Client: The target is a BON domain-containing protein from Gammaproteobacteria: MMVGGAAAGGYQLGKDERSASQVTRDGATTASIKSRLIADKLVSAFNVNVDTYENRVTLRGTVGSYAARARAAAIANEVDAVVAVDNQLKVVNSR

The starting antibody Fv, numbered sequentially along each chain, is: VH: EVQLVESGAEVKKPGSSVKVSCKASGGIFSFYAISWVRQAPGQGLEWMGRIGQISGTARYAQKFQGRVTITADESTSTAYMELSSLRSEDTAVYYCARTSFNIPRAVFDYWGQGTTVTVSS VL: QSALTQPASVSGSLGQSVTISCTGTSSDVGRLLVVSWYQQHPGKAPNLMIYDSNRASGVSNRFSGSKSGNTASLTISGLQAEDEADYYCSSYVNRKGTVFGGGTKLTVL

Modelled complex:
């Protein structure tokens, strides 16, 4: 149904199968999580990458302790829209 | 092993308050959200609210807004639910339940044994 | 909970299969985000069986979950007497929190 003519040939969307409203909600969820991570005394010392897809959050990057890794996931899990957290943070020494 | 142990049964008069405790063991308390779910005799499960332990912020089902307070004490690994202005309709079994970070939120992998609260004249 | 509809009861004979449905019935539920299933025997706390179509640890492979559109299904194959219990579905509704279905009593004949 690229037949709207306005598309003049379908631009094929990538592998993102979310509706526009879901993309917007996931973006808002990401922003909320990032704001909370920046405000946290322990986790704010590290760069944590946050992605949200269909209310499922993935955390990537490095942190300096297992406590910080666990706390980042706990913070993400407190946002109402989040249904699951995939914690891919790696723990590295600050050498 | 993970365990959630609730406080003992309570018999209360209408108009009073009840506070049920839920002590968690077998994990790091602050890594879990604690919810409260009740079940009146012969009825289904009804979610009351939860507390996020990092922020200390609770969220309540609309039905209970204004009557329920959910708190947690990390130093004792204990969550609390206080329900005020009790009515006979509040007679139920009150469960605490938790969600871990490695399964979806709103999925309760461990439950307390339940606390019976009876509200009668 | 009016947001999730389950049949009040289902029955099946030993060794047969049964399916319990859970359907979102209000605009507030919209798309079911996460569906989980709980078994409750009389006088006991609920026990997690299925979450997001996965079996919880220690749950028999006779239990399976699926979801299509606004309907989730719990299927129990090879019915045993111990499967006689109440079954609840649950889902997370954005801005409202967790909701439970009304429950389904399974009778094993």
């Amino acid at each position: 149904m690229m037949v709207g003519g306005a598309a003049a040939g379908g631009y094929q969307l990538g592998k993102d199968e979310r509706s526009a409203s879901q993309v917007t909600r996931d973006g808002a969820t990401t922003a909320s999580i990032k704001s909370r991570l920046i405000a946290d005394k322990l986790v704010s010392a590290f760069n944590v990458n946050v992605d949200t897809y269909e209310n499922r959050v993935t955390l990537r990057g490095t942190v300096g302790s297992y406590a910080a890794r666990a706390r980042a996931a706990a913070i993400a899990n407190e946002v109402d829209a989040v249904v699951a957290v995939d914690n891919q943070l790696k723990v590295v020494n600050s050498r | 092993e993970v365990q959630l142990v609730e406080s003992g049964a309570e018999v209360k008069k209408p108009g009073s308050s009840v506070k049920v405790s839920c002590k968690a063991s077998g994990g790091i308390f602050s890594f879990y959200a604690i919810s409260w779910v009740r079940q009146a005799p012969g009825q289904g499960l009804e979610w009351m609210g939860r507390i996020g332990q990092i922020s200390g912020t609770a969220r309540y089902a609309q039905k209970f807004q204004g009557r329920v307070t959910i708190t947690a004490d990390e130093s004792t690994s204990t969550a609390y639910m206080e329900l005020s202005s009790l009515r006979s309709e509040d007679t139920a079994v009150y469960y605490c339940a938790r969600t871990s970070f490695n399964i979806p939120r709103a999925v309760f992998d461990y439950w307390g044994q339940g606390t019976t609260v009876t509200v009668s004249s | 909970q009016s947001a999730l509809t389950q049949p009040a009861s289902v029955s099946g004979s030993l060794g047969q299969s049964v399916t319990i449905s859970c359907t979102g019935t209000s605009s507030d539920v919209g798309r079911l985000l996460v569906v989980s299933w709980y078994q409750q025997h009389p006088g006991k706390a609920p026990n997690l069986m299925i979450y997001d179509s996965n079996r919880a640890s220690g749950v028999s492979n006779r239990f399976s979950g699926s979801k299509s559109g606004n309907t989730a299904s719990l299927t129990i194959s090879g019915l045993q007497a111990e499967d006689e219990a109440d079954y609840y579905c649950s889902s997370y509704v954005n801005r409202k929190g967790t909701v439970f279905g009304g429950g389904t009593k399974l009778t094993v004949l």

Consultant: All structures and binding effects here are computed predictions, not experimental measurements.

Client: What do heavy p.Ser55Trp and light p.Leu33Arg do? The serine hydrogen-bonds to target Glu78, and the leucine rests against target Val83.

Consultant: This mutant underperforms in silico, so the start remains the reference. It cannot be placed reliably on the target, leaving the cause unclear.

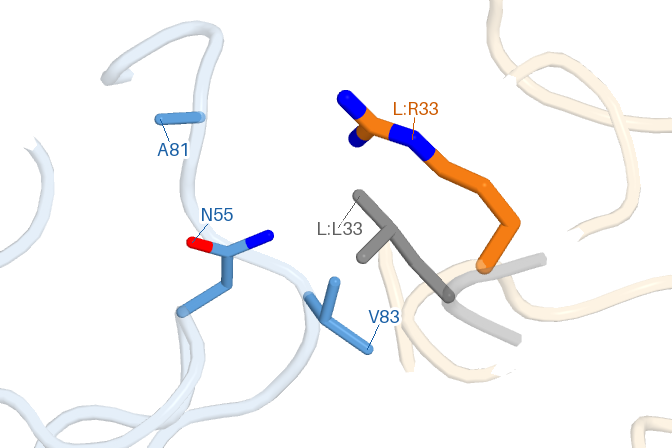
Light p.Leu33Arg near target Asn55, Ala81 and Val83, with the old side chain gray, the new orange and target residues blue. Only one of the repeated predictions is pictured each time, with dashes for its possible hydrogen bonds; the text counts only contacts that most of the models share.

Client: And heavy p.Arg50Lys with heavy p.Arg59Lys? The first arginine grazes target Asn77; the second forms a salt bridge with target Asp80.

Consultant: Predicted binding is about the same, and the reference stays. The lysines keep both contacts, suggesting either positive side chain serves.

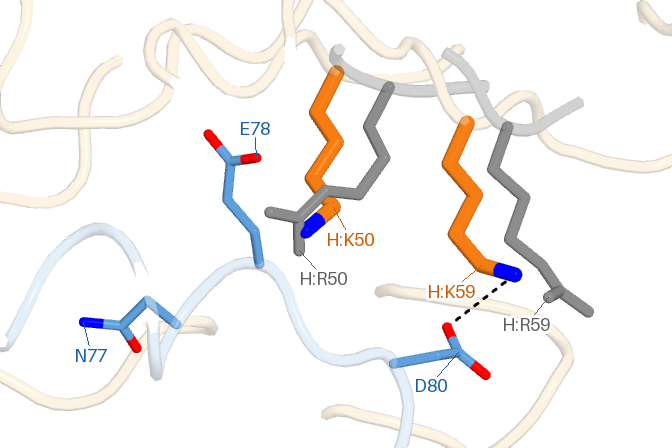
Heavy p.Arg50Lys and p.Arg59Lys with target Asn77, Glu78 and Asp80.

Client: What about heavy p.Gly52Arg and p.Pro104Glu? The glycine skims target Glu78, and the proline meets target Ala84.

Consultant: The pair is expected to hurt. No dependable binding geometry emerges, so contacts cannot explain why.

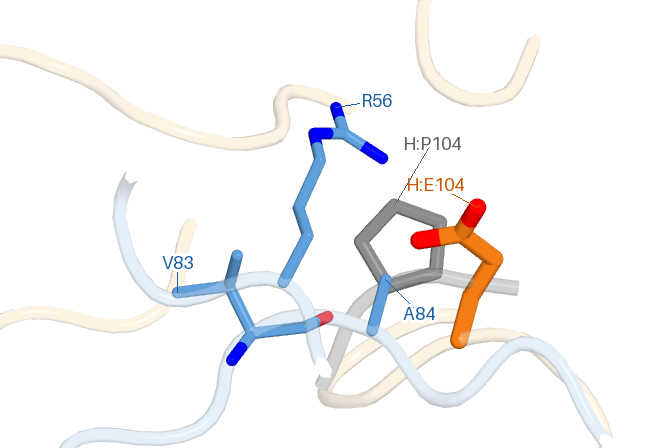
Heavy p.Pro104Glu with target Arg56, Val83 and Ala84.

Client: And heavy p.Ser55Lys alone, replacing the serine bonded to target Glu78?

Consultant: It is predicted to impair binding. Its placement is uncertain, but together with the tryptophan mutant, it suggests this position prefers something small, even beside a negative charge.

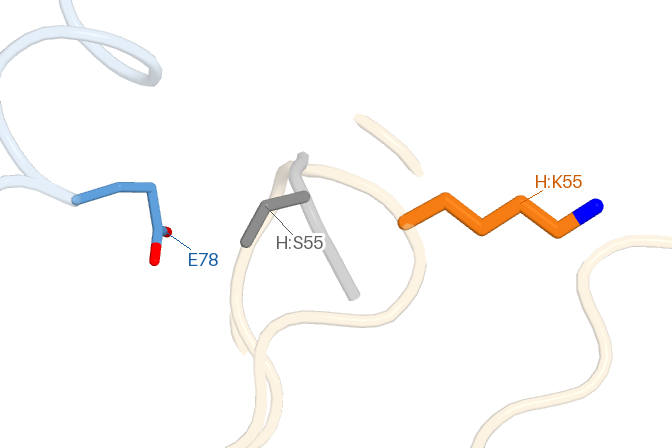
Heavy p.Ser55Lys with target Glu78.

Client: How does heavy p.Arg105Pro fare? The arginine hydrogen-bonds to the target backbone at Asn77, Val79, Asp80, Val82 and Val83.

Consultant: It greatly outperforms in silico and becomes the reference. The antibody shifts, setting proline against target Asn77 and Val82. Heavy Tyr32 and Arg50 gain contacts, while heavy Phe31, Ile54 and Phe101 lose some. Proline may stiffen the loop in a shape worth more than those hydrogen bonds.

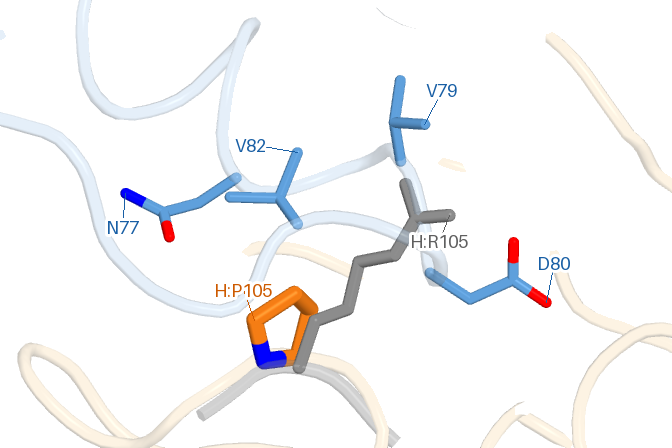
Heavy p.Arg105Pro with target Asn77, Val79, Asp80 and Val82, the old binder overlaid on the new pose.

Client: What of heavy p.Ala33Leu and p.Ser100Asp? The alanine just reaches target Glu78; the serine has no stable contact.

Consultant: They are expected to help, and both join the reference. The pose moves again: leucine lies against target Asn77 and Glu78, aspartate brushes Asn77, and heavy Phe31 meets target Ala70, Arg71 and Ala74. Heavy Tyr32 and Arg50 give up their recent gains. Fuller helix coverage may explain the benefit, though neither mutation is isolated.

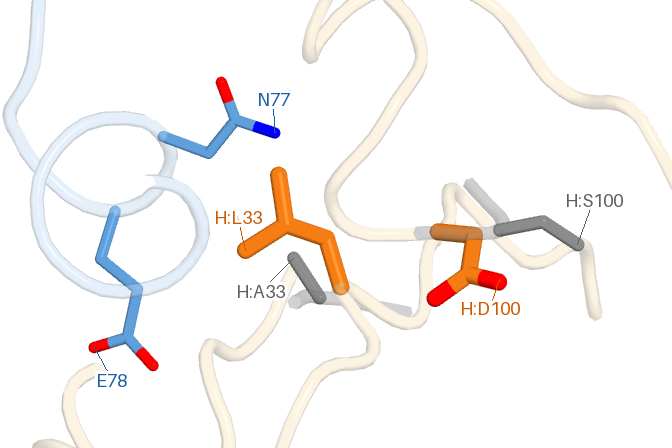
Heavy p.Ala33Leu and p.Ser100Asp with target Asn77 and Glu78, the old binder overlaid on the new pose.

Client: And heavy p.Ile54Tyr with light p.Arg31His? The isoleucine nestles against target Arg71, Ala74 and Ile75, its backbone bonding to Glu78; the arginine pairs with target Glu54.

Consultant: This mutant underperforms badly in silico. Tyrosine loses target Ile75 and histidine loses the salt bridge; either could be responsible.

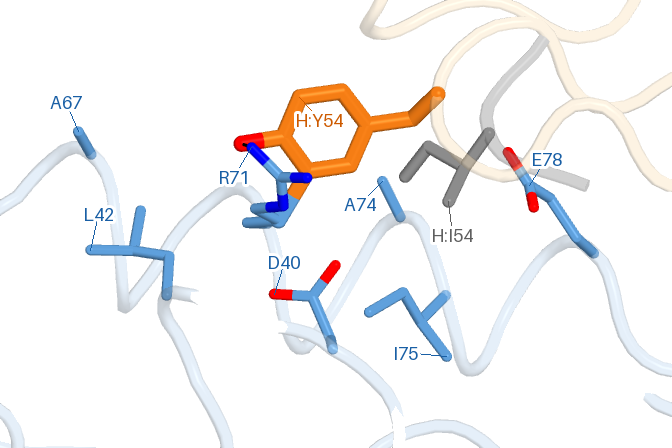
Heavy p.Ile54Tyr with target Arg71, Ala74, Ile75 and Glu78.

Client: What does heavy p.Leu33Val do, where leucine covers target Asn77 and Glu78?

Consultant: It is predicted to impair binding severely. Valine keeps only Glu78, the antibody shifts, and heavy Phe31 and Phe101 leave target Ala70. Leucine's extra reach probably matters.

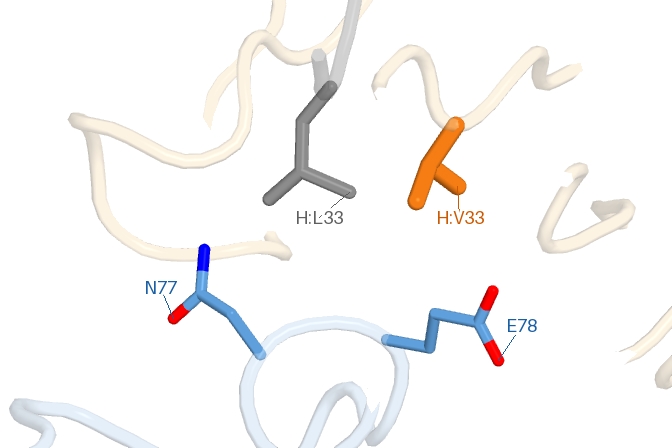
Heavy p.Leu33Val with target Asn77 and Glu78.

Client: How about heavy p.Gln53Lys and p.Ile54Asn? Both original backbones bond to target Glu78, and the isoleucine also contacts target Arg71, Ala74 and Ile75.

Consultant: They are expected to hurt considerably. The backbone bonds persist, and asparagine adds hydrogen bonds to target Arg71 and Glu78 but loses Ala74. Light Arg95 also nears the like-charged target Arg25. Polar contacts may be a poor substitute for hydrophobic fit.

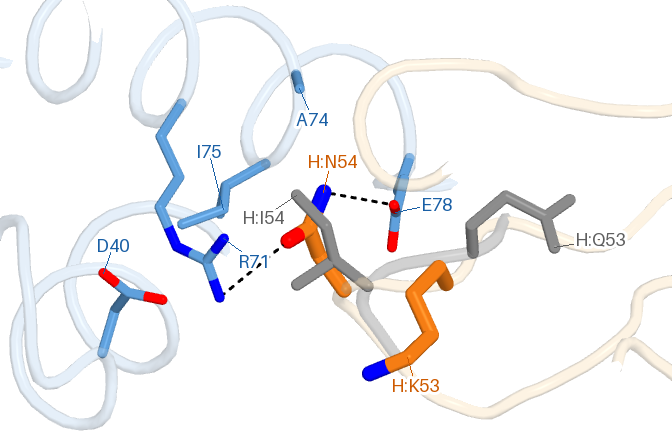
Heavy p.Gln53Lys and p.Ile54Asn with target Arg71, Ala74, Ile75 and Glu78.

Client: And heavy p.Arg59Lys with p.Phe101Tyr? The arginine lies against target Asp80, near target Arg36. The phenylalanine covers target Ala70 and Ala74, its backbone bonding to Asn77.

Consultant: The mutant roughly ties in silico and is not kept. Both replacements preserve the packing. Light Arg31 loses its salt bridge to target Glu54, hinting that this bridge is dispensable.

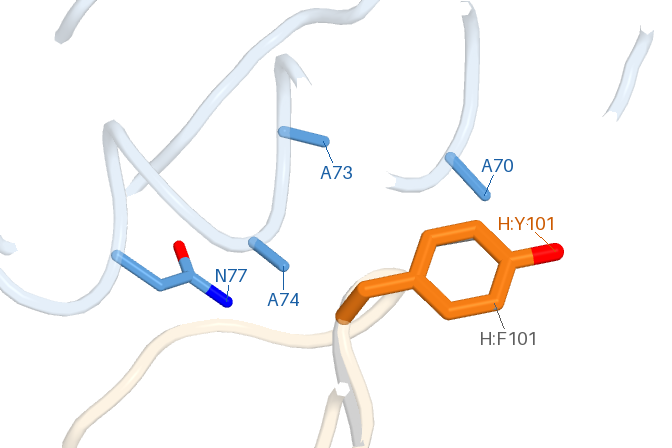
Heavy p.Phe101Tyr with target Ala70, Ala73, Ala74 and Asn77.

Client: What happens with heavy p.Leu33Arg and p.Arg50Leu? The leucine covers target Asn77 and Glu78; the arginine skims target Asn77 through Asp80.

Consultant: This combination is predicted to impair binding sharply. The new arginine touches target Glu78 and bonds to the Asn77 backbone, the new leucine finds no lasting contact, and heavy Ile103 loses its backbone bond to Asn77. Length alone may not replace leucine's nonpolar fit, though either mutation could be at fault.

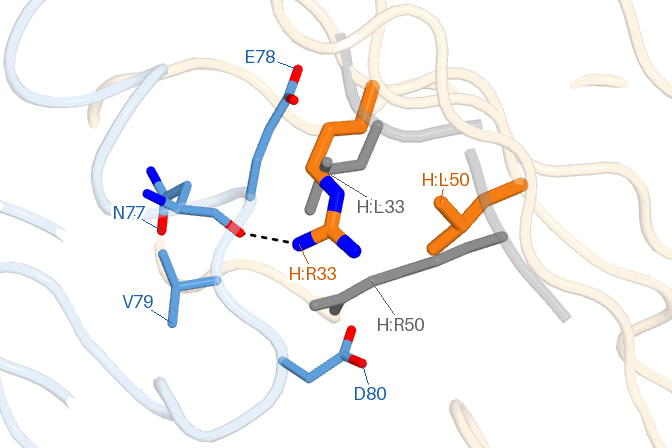
Heavy p.Leu33Arg and p.Arg50Leu with target Asn77, Glu78, Val79 and Asp80.

Client: What if heavy p.Phe101Tyr accompanies light p.Asp52Leu? The phenylalanine meets target Ala70, Ala74 and Asn77; the aspartate pairs with target Arg56.

Consultant: Expected binding hardly changes, so the reference holds. Tyrosine keeps phenylalanine's contacts. The salt bridge disappears, but light Lys67 also no longer sits near target Arg56, perhaps offsetting the loss by easing repulsion.

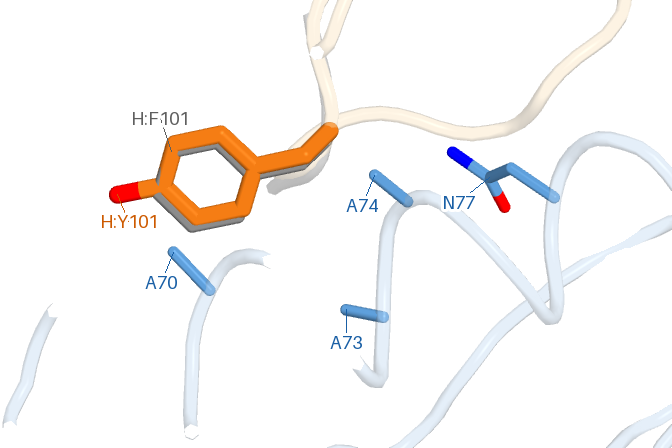
Heavy p.Phe101Tyr with target Ala70, Ala73, Ala74 and Asn77.

Client: And heavy p.Phe31Tyr with heavy p.Pro104Tyr? The phenylalanine rests on target Ala70, Arg71 and Ala74; the proline grazes target Val83 and Ala84.

Consultant: Together they underperform in silico. The first tyrosine keeps phenylalanine's contacts and the second settles against target Ala84. Neighbors gain packing, but heavy Ile103 loses its backbone bond to target Asn77, possibly reflecting a disturbed loop.

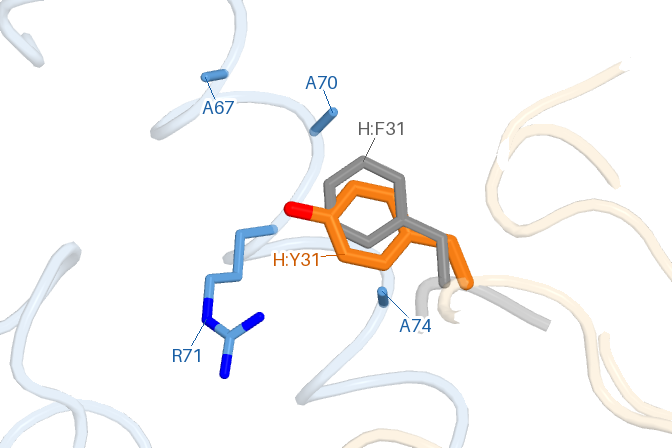
Heavy p.Phe31Tyr with target Ala67, Ala70, Arg71 and Ala74.

Client: How do heavy p.Pro105Leu and light p.Leu33Thr fare? The proline sits against target Asn77, Val82 and Val83; the leucine brushes target Arg56 and Val83.

Consultant: They are expected to hurt greatly. Both replacements make only glancing contacts. Heavy Ala106 gains a backbone bond to target Val83, but heavy Phe101 and Ile103 lose theirs to target Asn77, consistent with proline shaping this loop.

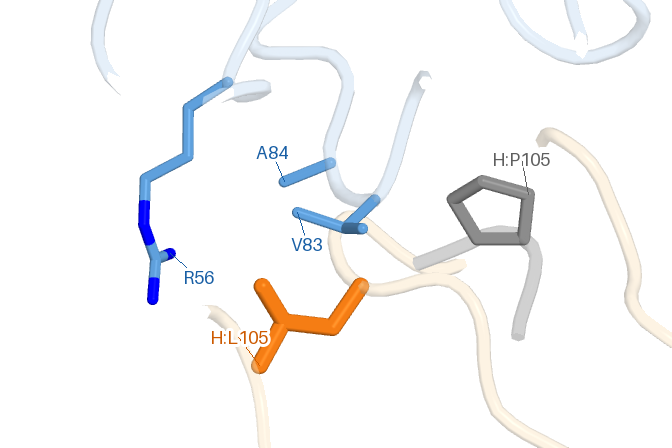
Heavy p.Pro105Leu with target Arg56, Val83 and Ala84, the old binder overlaid on the new pose.

Client: What about heavy p.Gln53Val and light p.Asn94Val? The glutamine's backbone bonds to target Glu78; the asparagine just reaches target Arg25.

Consultant: The pair is predicted to improve binding and enters the reference. The heavy valine retains the backbone bond, the light valine meets target Ala81, and heavy Phe101 gains target Ala73. Added nonpolar contact plausibly helps, though neither mutation can take sole credit.

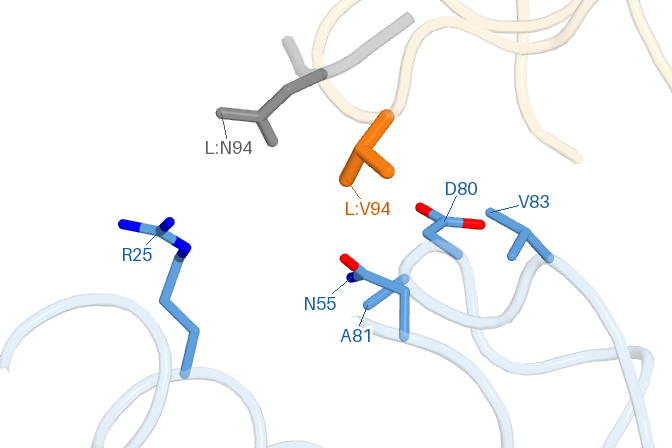
Light p.Asn94Val with target Arg25, Asp80, Ala81 and Val83.

Client: And heavy p.Ile54Asn with light p.Arg31Tyr? The isoleucine contacts target Arg71, Ala74, Ile75 and Glu78; the arginine pairs with target Glu54.

Consultant: In silico, this mutant underperforms. Asparagine keeps only its backbone bond to target Glu78, heavy Val53 and Ser55 lose theirs, and tyrosine makes no stable contact. Every mutant replacing this isoleucine fares worse, suggesting its fit matters, although none changes it alone.

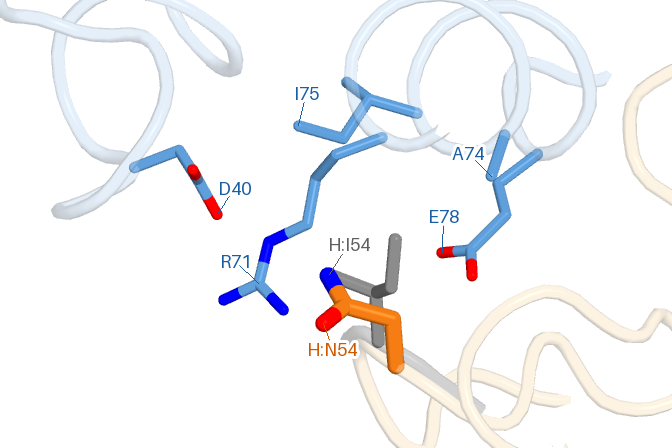
Heavy p.Ile54Asn with target Arg71, Ala74, Ile75 and Glu78.

Client: What do heavy p.Pro104Val and light p.Arg31Trp do? The proline skims target Val83, and the arginine bridges to target Glu54.

Consultant: They are predicted to impair binding substantially. Valine still skims Val83, while tryptophan finds no steady partner. Despite new packing elsewhere, heavy Phe101 and Ile103 lose their bonds to target Asn77, and light Tyr92 its bond to target Asp80. Those hydrogen bonds may outweigh the gains.

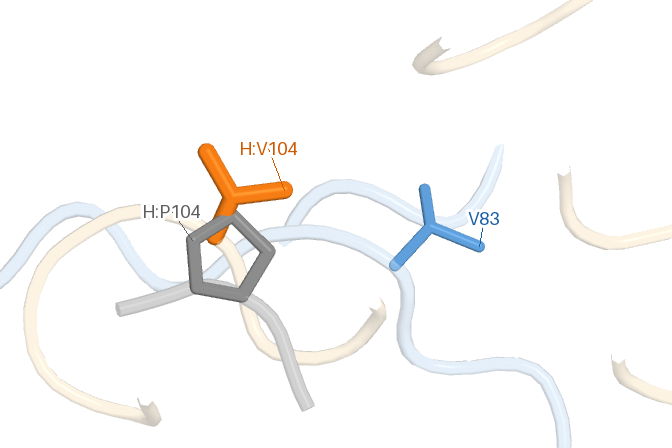
Heavy p.Pro104Val with target Val83.

Client: Which design ranks best overall?

Consultant: The one carrying heavy p.Ala33Leu, p.Gln53Val, p.Ser100Asp and p.Arg105Pro with light p.Asn94Val, which far outperforms the start in silico: VH: EVQLVESGAEVKKPGSSVKVSCKASGGIFSFYLISWVRQAPGQGLEWMGRIGVISGTARYAQKFQGRVTITADESTSTAYMELSSLRSEDTAVYYCARTDFNIPPAVFDYWGQGTTVTVSS VL: QSALTQPASVSGSLGQSVTISCTGTSSDVGRLLVVSWYQQHPGKAPNLMIYDSNRASGVSNRFSGSKSGNTASLTISGLQAEDEADYYCSSYVVRKGTVFGGGTKLTVL

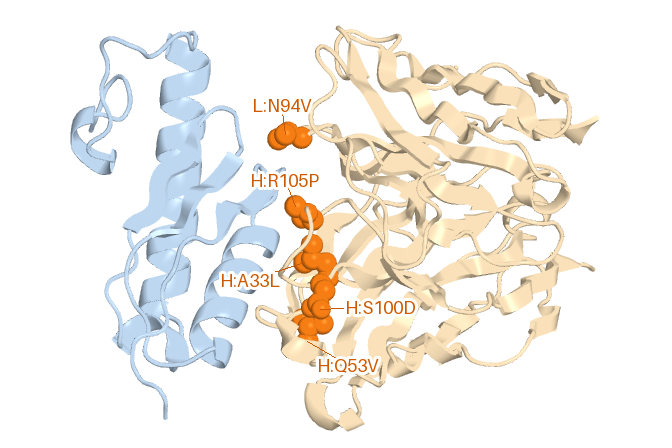
The final complex, with the target pale blue, the binder pale orange and side chains differing from the start as orange spheres.

Client: What does this target want from a binder?

Consultant: The predictions favor nonpolar coverage of the target helix from Ala70 to Glu78: heavy Phe31, Leu33 and Ile54, plus phenylalanine or tyrosine at heavy 101. They also favor heavy Pro105 against target Asn77, Val82 and Val83, and possibly light Val94 against target Ala81. Backbone hydrogen bonds tie heavy 53 to 55 to target Glu78, and heavy 101 and 103 to target Asn77. Positive side chains at heavy 50 and 59 suit target Asp80, while the light chain's salt bridges look less essential.

They disfavor bulky replacements for heavy Ser55 and shortening heavy Leu33. On evidence from paired mutations only, they also discourage arginine at heavy 33 and replacing heavy Ile54 or Pro104.